# Reshaping a minibinder against an RNA methyltransferase

The target is 16S rRNA (guanine1207-N2)-methyltransferase from Paracoccaceae.

Target sequence: MTNRDRLALAVESGSLVLPDGDLVVLRAEPGLFLDLVPDAICEQAFRPTFDTLARANRRVEARLPDGTRAAAVVVNLSRSRAENLGAIARGLGMLADGGRLVIAGSKADGVDSLTRQVGNALPADGSFVKSHGRVVWLDRPALLPDAVAEWSAAAQPRPNDDGFLTAPGMFSPEHADPGSRRLAAELPGRLSGRVADLGAGWGWLAAQALSSNPGVTELDLYEADALALDAARANVRDPRARFHWSDATSLAAGTTRYDAVIANPPFHHGRAAEPDIGAAFIAAAARILKPSGTLHLVANRQLPYEAPLAAAFRQVEKIGESGIYKVIRADRPASPRSASGRSARP

Starting binder: MTQREQYRAFLLAQIAELQAELEAGLTPDQRERFQAMMEKAGSPENLVQFIPGTFPSEEVEEAFYDSLPDDVRAAMEEFIEFAEMVEELEEAQ

In silico complex, binder last:
């Protein structure tokens, strides 16, 4: 059972009563709860989910403006405790005195421990327990305890072990991902022209590519998480960098094509198993590359990318293997639209 | 072997590597607790379902996770994450 199902049940049963006025939903997901509250103001930083909400004509923003006000705020928990406390602090900031904060999470998200910690500072007014998860609500007091400011501060971006700004809840926030490090070691002198970084995160790999390859003229960072991309903007100050909040798997051939693509693709998003995600990144790379272009890919050796690579590229070579990672160069993309290449001109 | 089957095998391999890392990083008492969780679950796809039942209370469960060094706790969280992914794959069939 998901948080959106649990929220819907809490409201339908009469256990949770939402006050009149604007409702904000942080980390909003499509589903049964949003069907009950169609005018809710949704926040969703992950582009694929944002697009689903937008296509359903929901009010959705990647990040709600500072100064947003609401009668109630729903916080859907992630797996990051510090990110969750930060979201709770932001939600409280949107409420007037007496406004309702609602926290929804599963036991796997640590909802019990998290809501106990919150309850020490802000006693709960009620809860609804169902299917290994919980919805907890409280009414905002006139004066917020000092703990709320501490939660806000702990969730702010800060330099990590590599000197890059990251925040709780981002991928590999403490240091550069080992896969990205393996790929970066193979890149010096191998990139020129227009380059795309698919799934760029907070920008570490792109920064290495730019610093070690003076022949790069432009580097486009594609990242689905708006908050990670904001960090990438702060981290990658090179004037050759361009930043795109997008689902890389949805990229289509345009008028502009790349000389190279670099990628350390994810093998999942959040808790969802995504067996096809790596293949989708590989296919997207083939679509956006010039016919002479090259994909530079890193992956865990055990990920089954051989067939997708062979389907998308005519020439595939493993150029390095270190620890549990393989680094692959793929050339001569076989675009699905390659049949359109013959000119009819005399 | 289908791409889905290969992906599942990859997840199970990650679970096995993390399990070995956890066995090396846990104290004897923590290892006994972890082994009891694994025995009760019987397989990785059942793990998340049975974790609450291996502790006499939520307080004991929280104390267990709080007792782990940061790197061991991170490995435990990742282990549980991959178990959840395997469970999801089994349910989607």
């Amino acid at each position: 059972m998901t948080n959106r199902d649990r929220l819907a049940l809490a409201v339908e049963s009469g256990s949770l009563v939402l006050p009149d006025g604007d409702l904000v939903v942080l980390r909003a997901e499509p589903g049964l709860f949003l069907d009950l509250v169609p005018d809710a103001i949704c926040e969703q930083a992950f582009r694929p989910t944002f697009d689903t909400l937008a296509r359903a004509n929901r009010r959705v923003e990647a990040r709600l403006p500072d100064g947003t006000r609401a009668a109630a705020v729903v916080v859907n928990l992630s797996r990051s405790r510090a990110e969750n406390l930060g979201a709770i602090a932001r939600g409280l900031g949107m409420l007037a005195d007496g406004g309702r904060l609602v926290i929804a999470g599963s036991k796997a998200d640590g909802v019990d421990s998290l809501t106990r910690q919150v309850g020490n500072a802000l006693p709960a007014d009620g809860s609804f327990v169902k299917s290994h998860g919980r919805v907890v609500w409280l009414d905002r007091p006139a004066l917020l305890p000092d703990a709320v400011a501490e939660w806000s501060a702990a969730a702010q971006p800060r330099p990590n072990d590599d000197g890059f700004l990251t925040a709780p809840g981002m991928f590999s926030p403490e240091h550069a991902d080992p896969g990205s490090r393996r790929l970066a070691a193979e890149l010096p002198g191998r990139l020129s022209g227009r380059v795309a970084d698919l799934g760029a995160g907070w920008g570490w790999l792109a920064a290495q590519a730019l610093s070690s390859n003076p022949g790069v003229t432009e580097l486009d960072l594609y990242e689905a998480d708006a908050l990670a991309l904001d960090a990438a903007r702060a981290n990658v100050r090179d004037p050759r960098a361009r930043f795109h909040w997008s689902d890389a798997t949805s990229l289509a051939a345009g008028t502009t094509r790349y000389d190279a693509v670099i990628a350390n693709p994810p093998f999942h998003h959040g808790r969802a198993a995504e067996p096809d995600i790596g293949a989708a990144f590989i296919a997207a790379a083939a679509r956006i590359l010039k016919p002479s272009g090259t994909l530079h890919l890193v992956a865990n050796r055990q990920l089954p990318y051989e067939a997708p690579l062979a389907a998308a590229f005519r020439q595939v070579e493993k150029i390095g293997e270190s620890g549990i990672y393989k680094v692959i160069r793929a050339d001569r993309p076989a675009s699905p639209r390659s049949a359109s290449g013959r000119s009819a001109r005399p | 072997m289908t791409q889905r089957e290969q992906y599942r095998a990859f997840l199970l391999a990650q679970i096995a590597e993390l399990q070995a890392e956890l066995e090396a990083g846990l104290t004897p008492d923590q290892r006994e607790r972890f082994q009891a969780m694994m025995e009760k679950a019987g397989s990785p796809e059942n793990l998340v379902q049975f974790i609450p039942g291996t502790f006499p209370s939520e307080e004991v469960e929280e104390a267990f996770y709080d007792s782990l060094p940061d790197d061991v706790r991170a490995a435990m969280e990742e282990f549980i994450e991959f178990a959840e992914m395997v469970e999801e794959l089994e349910e989607a069939q």

All structures and binding outcomes here are computed, and none has been checked by experiment.

## Round 1: E62V/E81F

Binder E62 and E81 have no known partners, since the starting design cannot be placed reliably. Is E62V/E81F bad news for predicted binding?

Result: No, it rises sharply, and this becomes the current lead. V62 meets target D112, while F81 lies against target R79, H268 and R271. Either replacement may help by trading charge for buriable nonpolar surface.

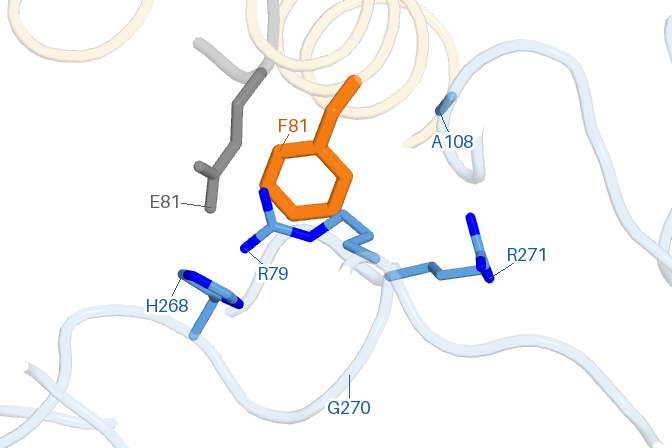
E81F near target R79, H268 and R271, with the old side chain gray, the new orange and target residues blue. Each close-up shows one of several predicted models, with close polar atoms joined by dashes; some don't hold up in repeat predictions, and the text doesn't count them.

## Round 2: Q49N/G53S

Binder Q49 grazes target H132; G53 has no lasting partner. Will Q49N/G53S let the modelled binder engage more strongly?

Result: Yes, and it takes the lead. N49 hydrogen-bonds to target H132, perhaps because the shorter amide fits better. S53 makes no lasting contact but could contribute indirectly.

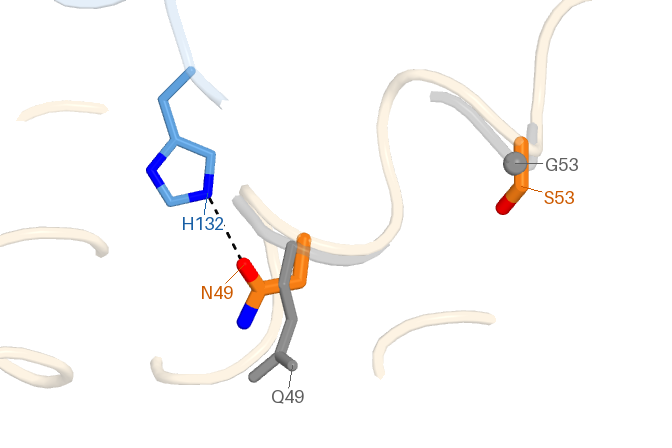
Q49N/G53S with target H132.

## Round 3: L11Y/E77T

Binder L11 brushes target F267, and E77 rests on target G110. True or false: L11Y/E77T would cost predicted binding.

Result: True, so the lead stays. Both new residues only skim the target. Binder Y7 loses its hydrogen bonds to the backbone of target F267 and E274, a plausible cause.

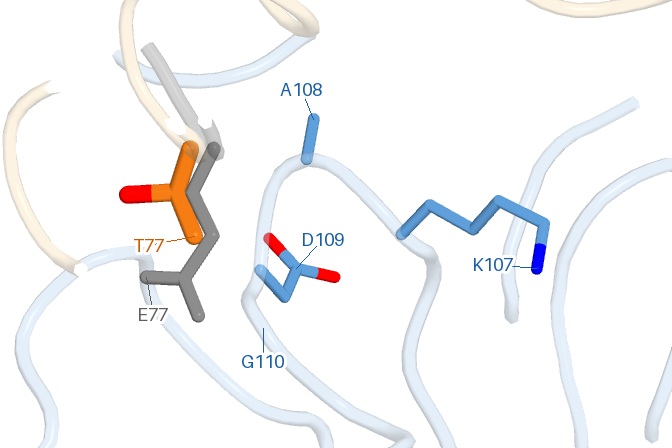
E77T beside target K107, A108 and G110.

## Round 4: Y7W/D66N

Binder Y7 hydrogen-bonds to the backbone of target F267 and E274. Binder D66 hydrogen-bonds to target S113 and salt-bridges R116. True or false: Y7W/D66N would boost predicted affinity.

Result: False; it goes down, and the pair is dropped. W7 and N66 still touch the target, but those polar links vanish. Tryptophan's lack of a hydroxyl may matter.

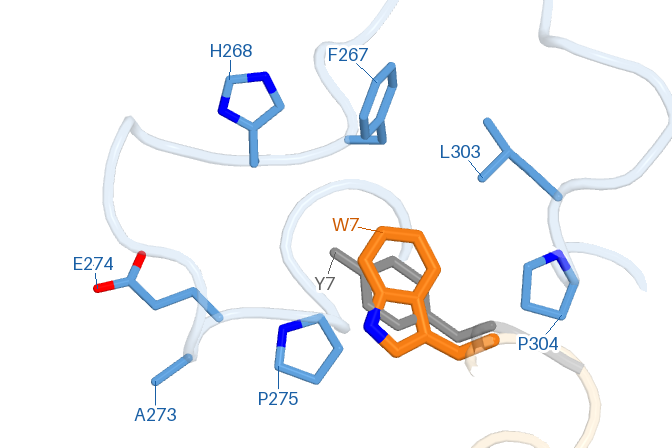
Y7W among target F267, P275, L303 and P304.

## Round 5: V48L/D66T

Binder V48 leans on target H132, while D66 bonds with target S113 and R116. Can V48L/D66T be regarded as beneficial in the model?

Result: Yes, and it becomes the current lead. L48 adds a hydrogen bond from its backbone to target H132, and binder M85 reaches target F267, possibly explaining the gain. T66 makes only glancing contact, so the old salt bridge appears dispensable.

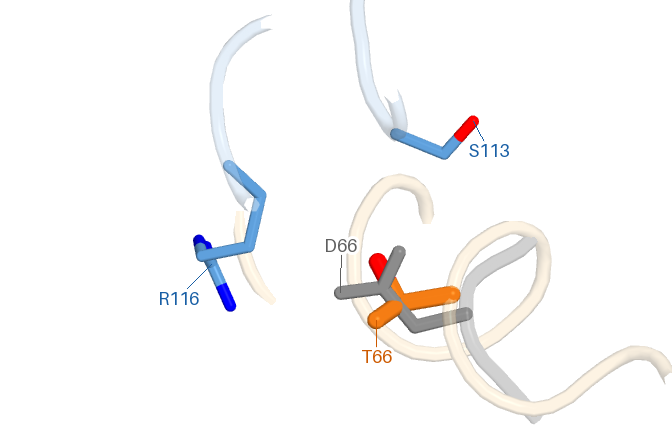
D66T beside target S113 and R116.

## Round 6: E77K/L89V

Binder E77 touches target G110; L89 covers target A273 and P275. Would E77K/L89V tighten or loosen the predicted grip?

Result: Loosen it greatly, so the lead holds. K77 hydrogen-bonds to target R79's backbone but brings positive charge into an already basic region. The shorter V89 loses target P275 and scarcely reaches A273. Either could hurt.

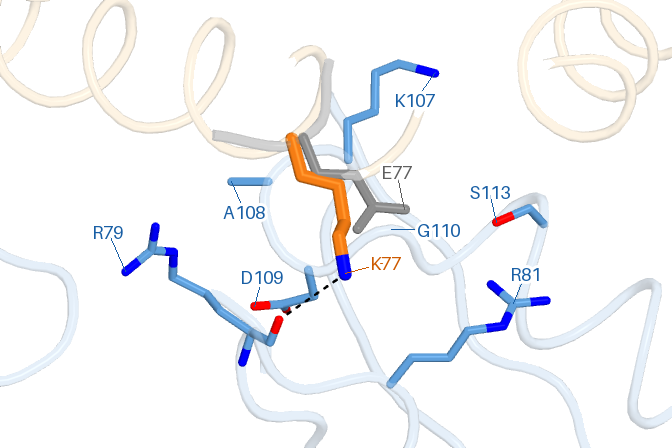
E77K near target R79, R81, K107 and G110.

## Round 7: A13D/E59D

Binder A13 and E59 lightly touch target Q302 and R116, respectively. Is A13D/E59D bad news for predicted binding?

Result: No, it is roughly neutral, and the lead stays. D13 hydrogen-bonds to target Q302, while D59 loses contact. A peripheral bond may gain little over bonding to water.

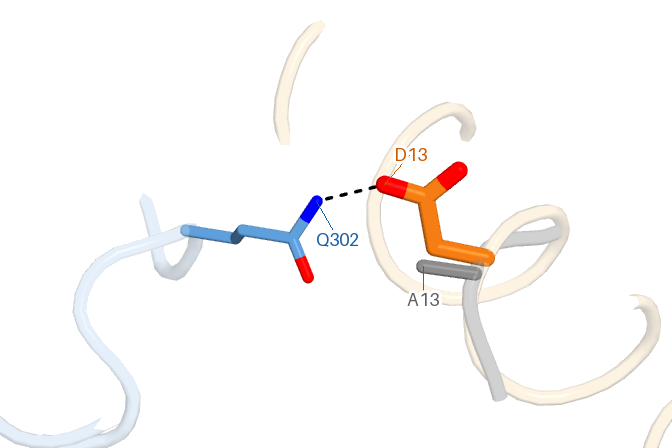
A13D beside target Q302.

## Round 8: E77N/F81W

Binder E77 meets target G110, and F81 sits against target R79, H268 and R271. Will E77N/F81W strengthen modelled engagement?

Result: No, it is about as strong, leaving the lead unchanged. N77 shifts to target A108. W81 keeps target R79 and H268, adds F267 and hydrogen-bonds to R271's backbone. Another aromatic seems acceptable here.

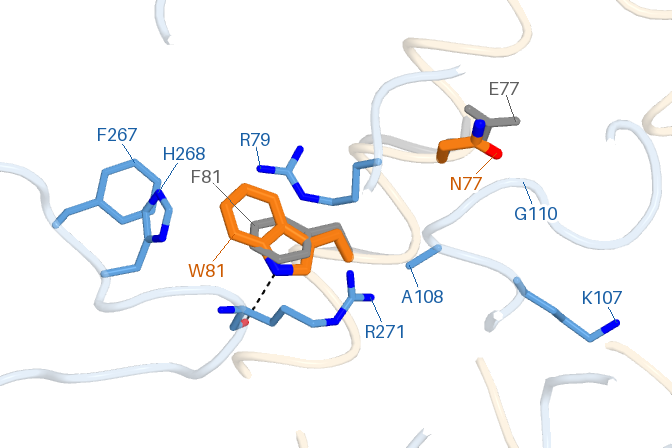
E77N/F81W among target R79, A108, F267, H268 and R271.

## Round 9: Y7P/Q14N

Besides its hydrogen bonds, binder Y7 contacts target A273, E274, P275 and L303. Binder Q14 skims target N300 and Q302. True or false: Y7P/Q14N would cost predicted binding.

Result: True, heavily; the pair is discarded. P7 retains only target P275, and N14 loses touch. Proline removes the ring and hydroxyl and probably strains the first helix.

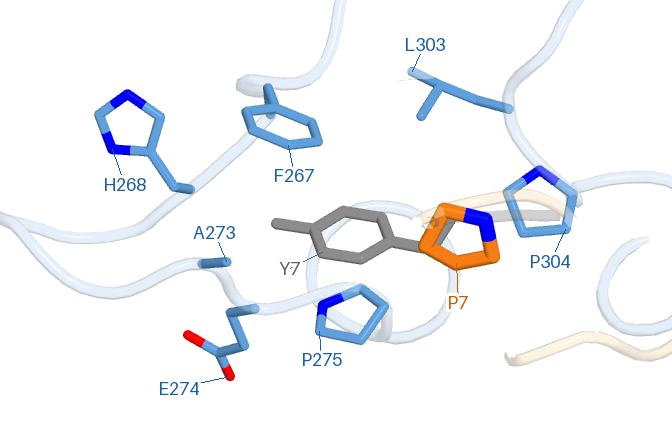
Y7P near target F267, E274 and P275.

## Round 10: Q3E/F81E

Binder Q3 hydrogen-bonds to target D276 and the P275 backbone; F81 contacts target R79, H268 and R271. True or false: Q3E/F81E would boost predicted affinity.

Result: False; it falls, and the lead stands. E3 loses its hydrogen bonds and likely repels target D276. E81 salt-bridges target R79 but gives up H268 and R271, apparently a poor trade.

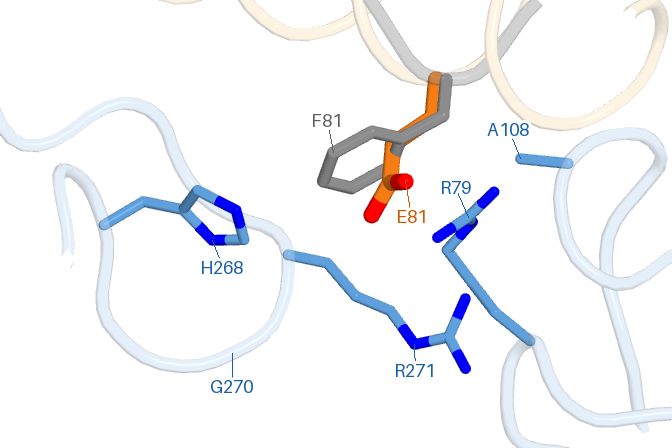
F81E near target R79, H268 and R271.

## Round 11: Q3Y/F82I

Binder Q3 bonds with target P275 and D276, and F82 touches target F267. Can Q3Y/F82I be regarded as beneficial in the model?

Result: No, it is inconsequential and is not kept. Y3 retains the bond to target P275's backbone and lies along P275, P304 and P308. That may offset losing the D276 bond and position 82's contact.

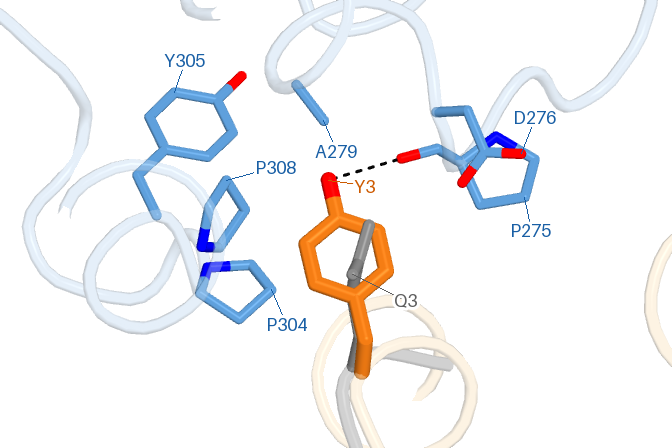
Q3Y near target P275, D276, P304 and P308.

## Round 12: F10R/F81E

Binder F10 nestles among target F267, N300, Q302 and L303; F81 meets target R79, H268 and R271. Would F10R/F81E tighten or loosen the predicted grip?

Result: Loosen it drastically, leaving no reliable placement; the lead stays. F81E did less harm alongside Q3E, which suggests that arginine suits F10's partly nonpolar site poorly.

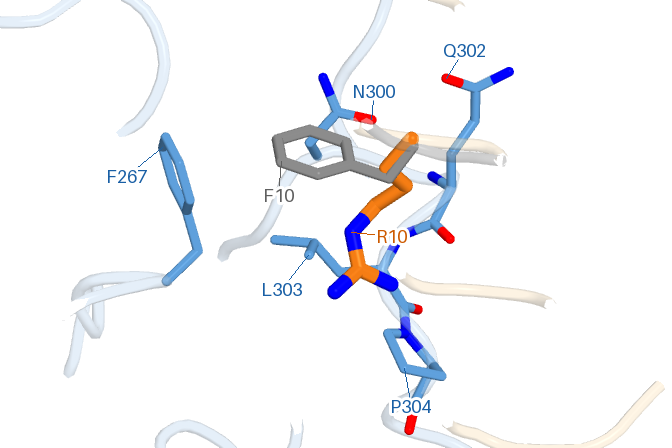
F10R overlaid on the earlier design's pose, near target F267, N300, Q302 and L303.

## Round 13: Y7L/M85E

Binder Y7 bonds to the backbone of target F267 and E274; M85 contacts target F267, H268 and A273. Is Y7L/M85E bad news for predicted binding?

Result: Yes, it suffers, so the lead remains. L7 touches target F267 and P275, but its side chain cannot hydrogen-bond. E85 bonds to target A273's backbone yet loses F267. Nearby packing also thins, probably adding to the cost.

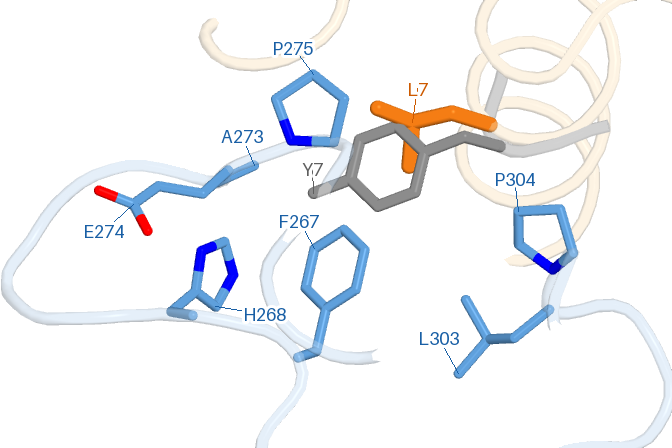
Y7L near target F267, E274 and P275.

## Round 14: E78I/I80L

Binder E78 grazes target R79, while I80 rests against target K107 and A108. Will E78I/I80L strengthen modelled engagement?

Result: No, it is far weaker, with no dependable pose, and is set aside. Losing an acid near target R79 or altering the branching at binder position 80 might matter, but the old contacts hardly explain such a collapse.

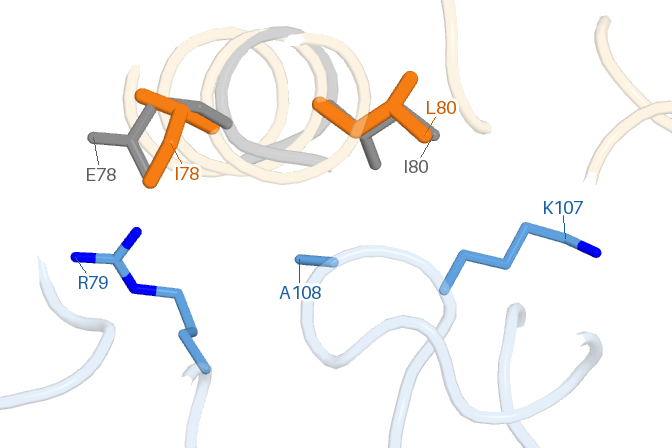
E78I/I80L overlaid on the earlier design's pose, near target R79, K107 and A108.

## Round 15: Y7F/F81D

Binder Y7 bonds to the backbone of target F267 and E274; F81 lies against target R79, H268 and R271. True or false: Y7F/F81D would cost predicted binding.

Result: True, a great deal; the lead is unchanged. F7 preserves the ring contacts but loses the hydrogen bonds. D81 salt-bridges target R79 but abandons H268 and R271. Both losses plausibly contribute.

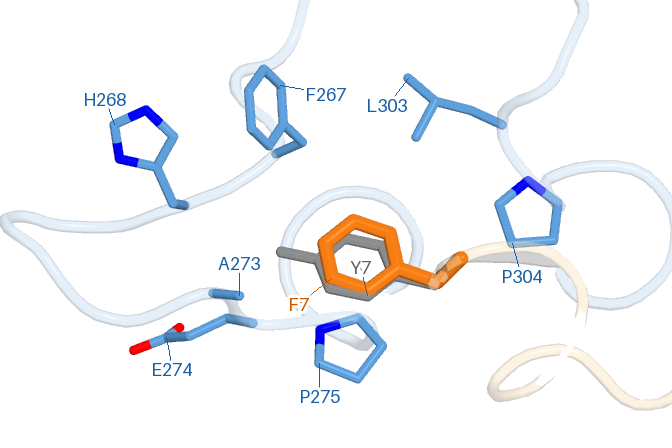
Y7F among target F267, A273, E274, P275 and L303.

## Round 16: E78R/E84F

Binder E78 and E84 brush target R79 and A108, respectively. True or false: E78R/E84F would boost predicted affinity.

Result: False; it drops steeply, and the lead holds. R78 has no lasting partner and may be repelled by target R79. F84 reaches target S106, A108 and H132, perhaps crowding binder N49, whose bond to H132 disappears.

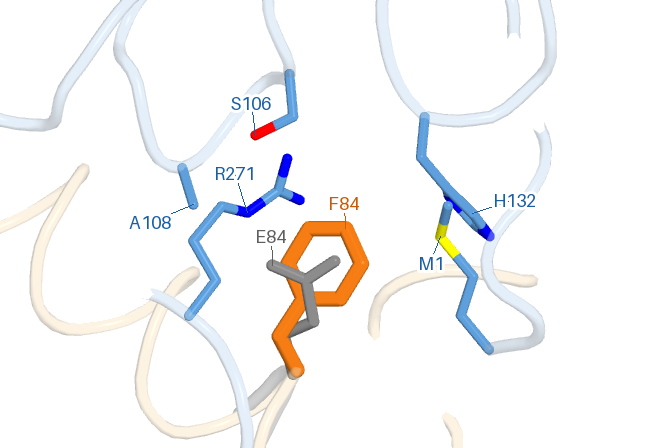
E84F near target S106, A108 and H132.

## Round 17: V62L/F81L

Binder V62 touches target D112 and R116; F81 meets target R79, H268 and R271. Can V62L/F81L be regarded as beneficial in the model?

Result: No, it is detrimental and is dropped. L62 keeps the same partners, L81 swaps target H268 for A108, and binder N49 loses its hydrogen bond. Leucine may substitute poorly for a flat ring beside histidine and arginine.

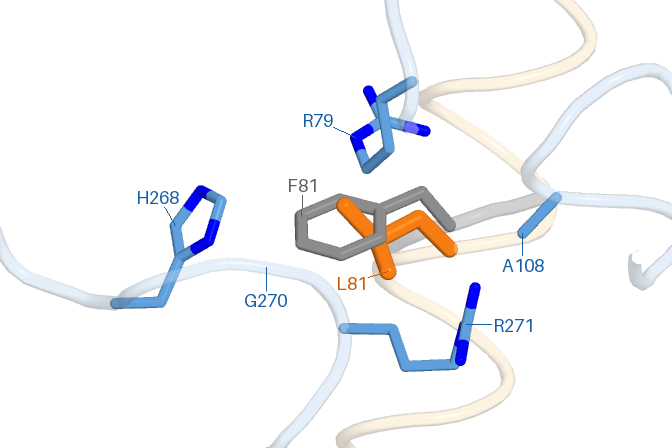
F81L near target R79, A108, H268 and R271.

## What this target wants

The best design comes from round 5 and carries V48L/Q49N/G53S/E62V/D66T/E81F, with far better predicted binding than the start.

Final binder: MTQREQYRAFLLAQIAELQAELEAGLTPDQRERFQAMMEKAGSPENLLNFIPSTFPSEEVEVAFYTSLPDDVRAAMEEFIFFAEMVEELEEAQ

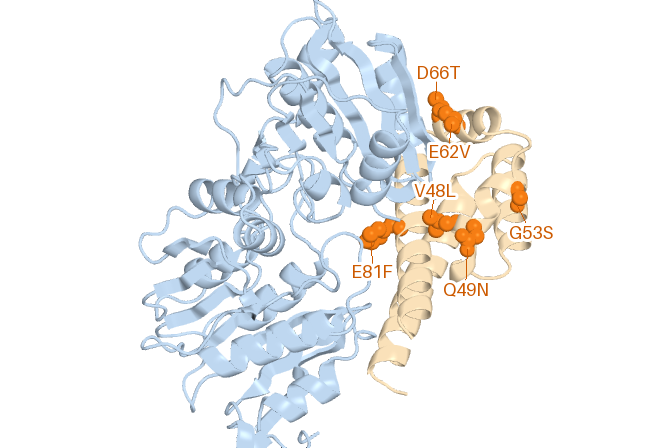
The final complex, with the target pale blue, the binder pale orange and side chains changed from the start as orange spheres.

Because replacements come in pairs, individual preferences remain inferences. On the binder's first helix, the predictions favor Y7, with its ring and hydroxyl against the target's F267–P275 loop, aromatic F10 near target F267 and L303, and an uncharged hydrogen-bonding residue at position 3.

On the fifth helix, they favor an aromatic at 81 against target R79 and H268, supported by nonpolar I80, M85 and L89. Between those helices, binder L48 and N49 hold target H132, and V62 sits against target D112 and R116.

The predictions argue against acids at binder positions 3, 81 and 85, positive charges at 10, 77 and 78, replacing Y7 and shortening L89. Here, a new salt bridge or hydrogen bond does not appear to repay the loss of well-placed packing.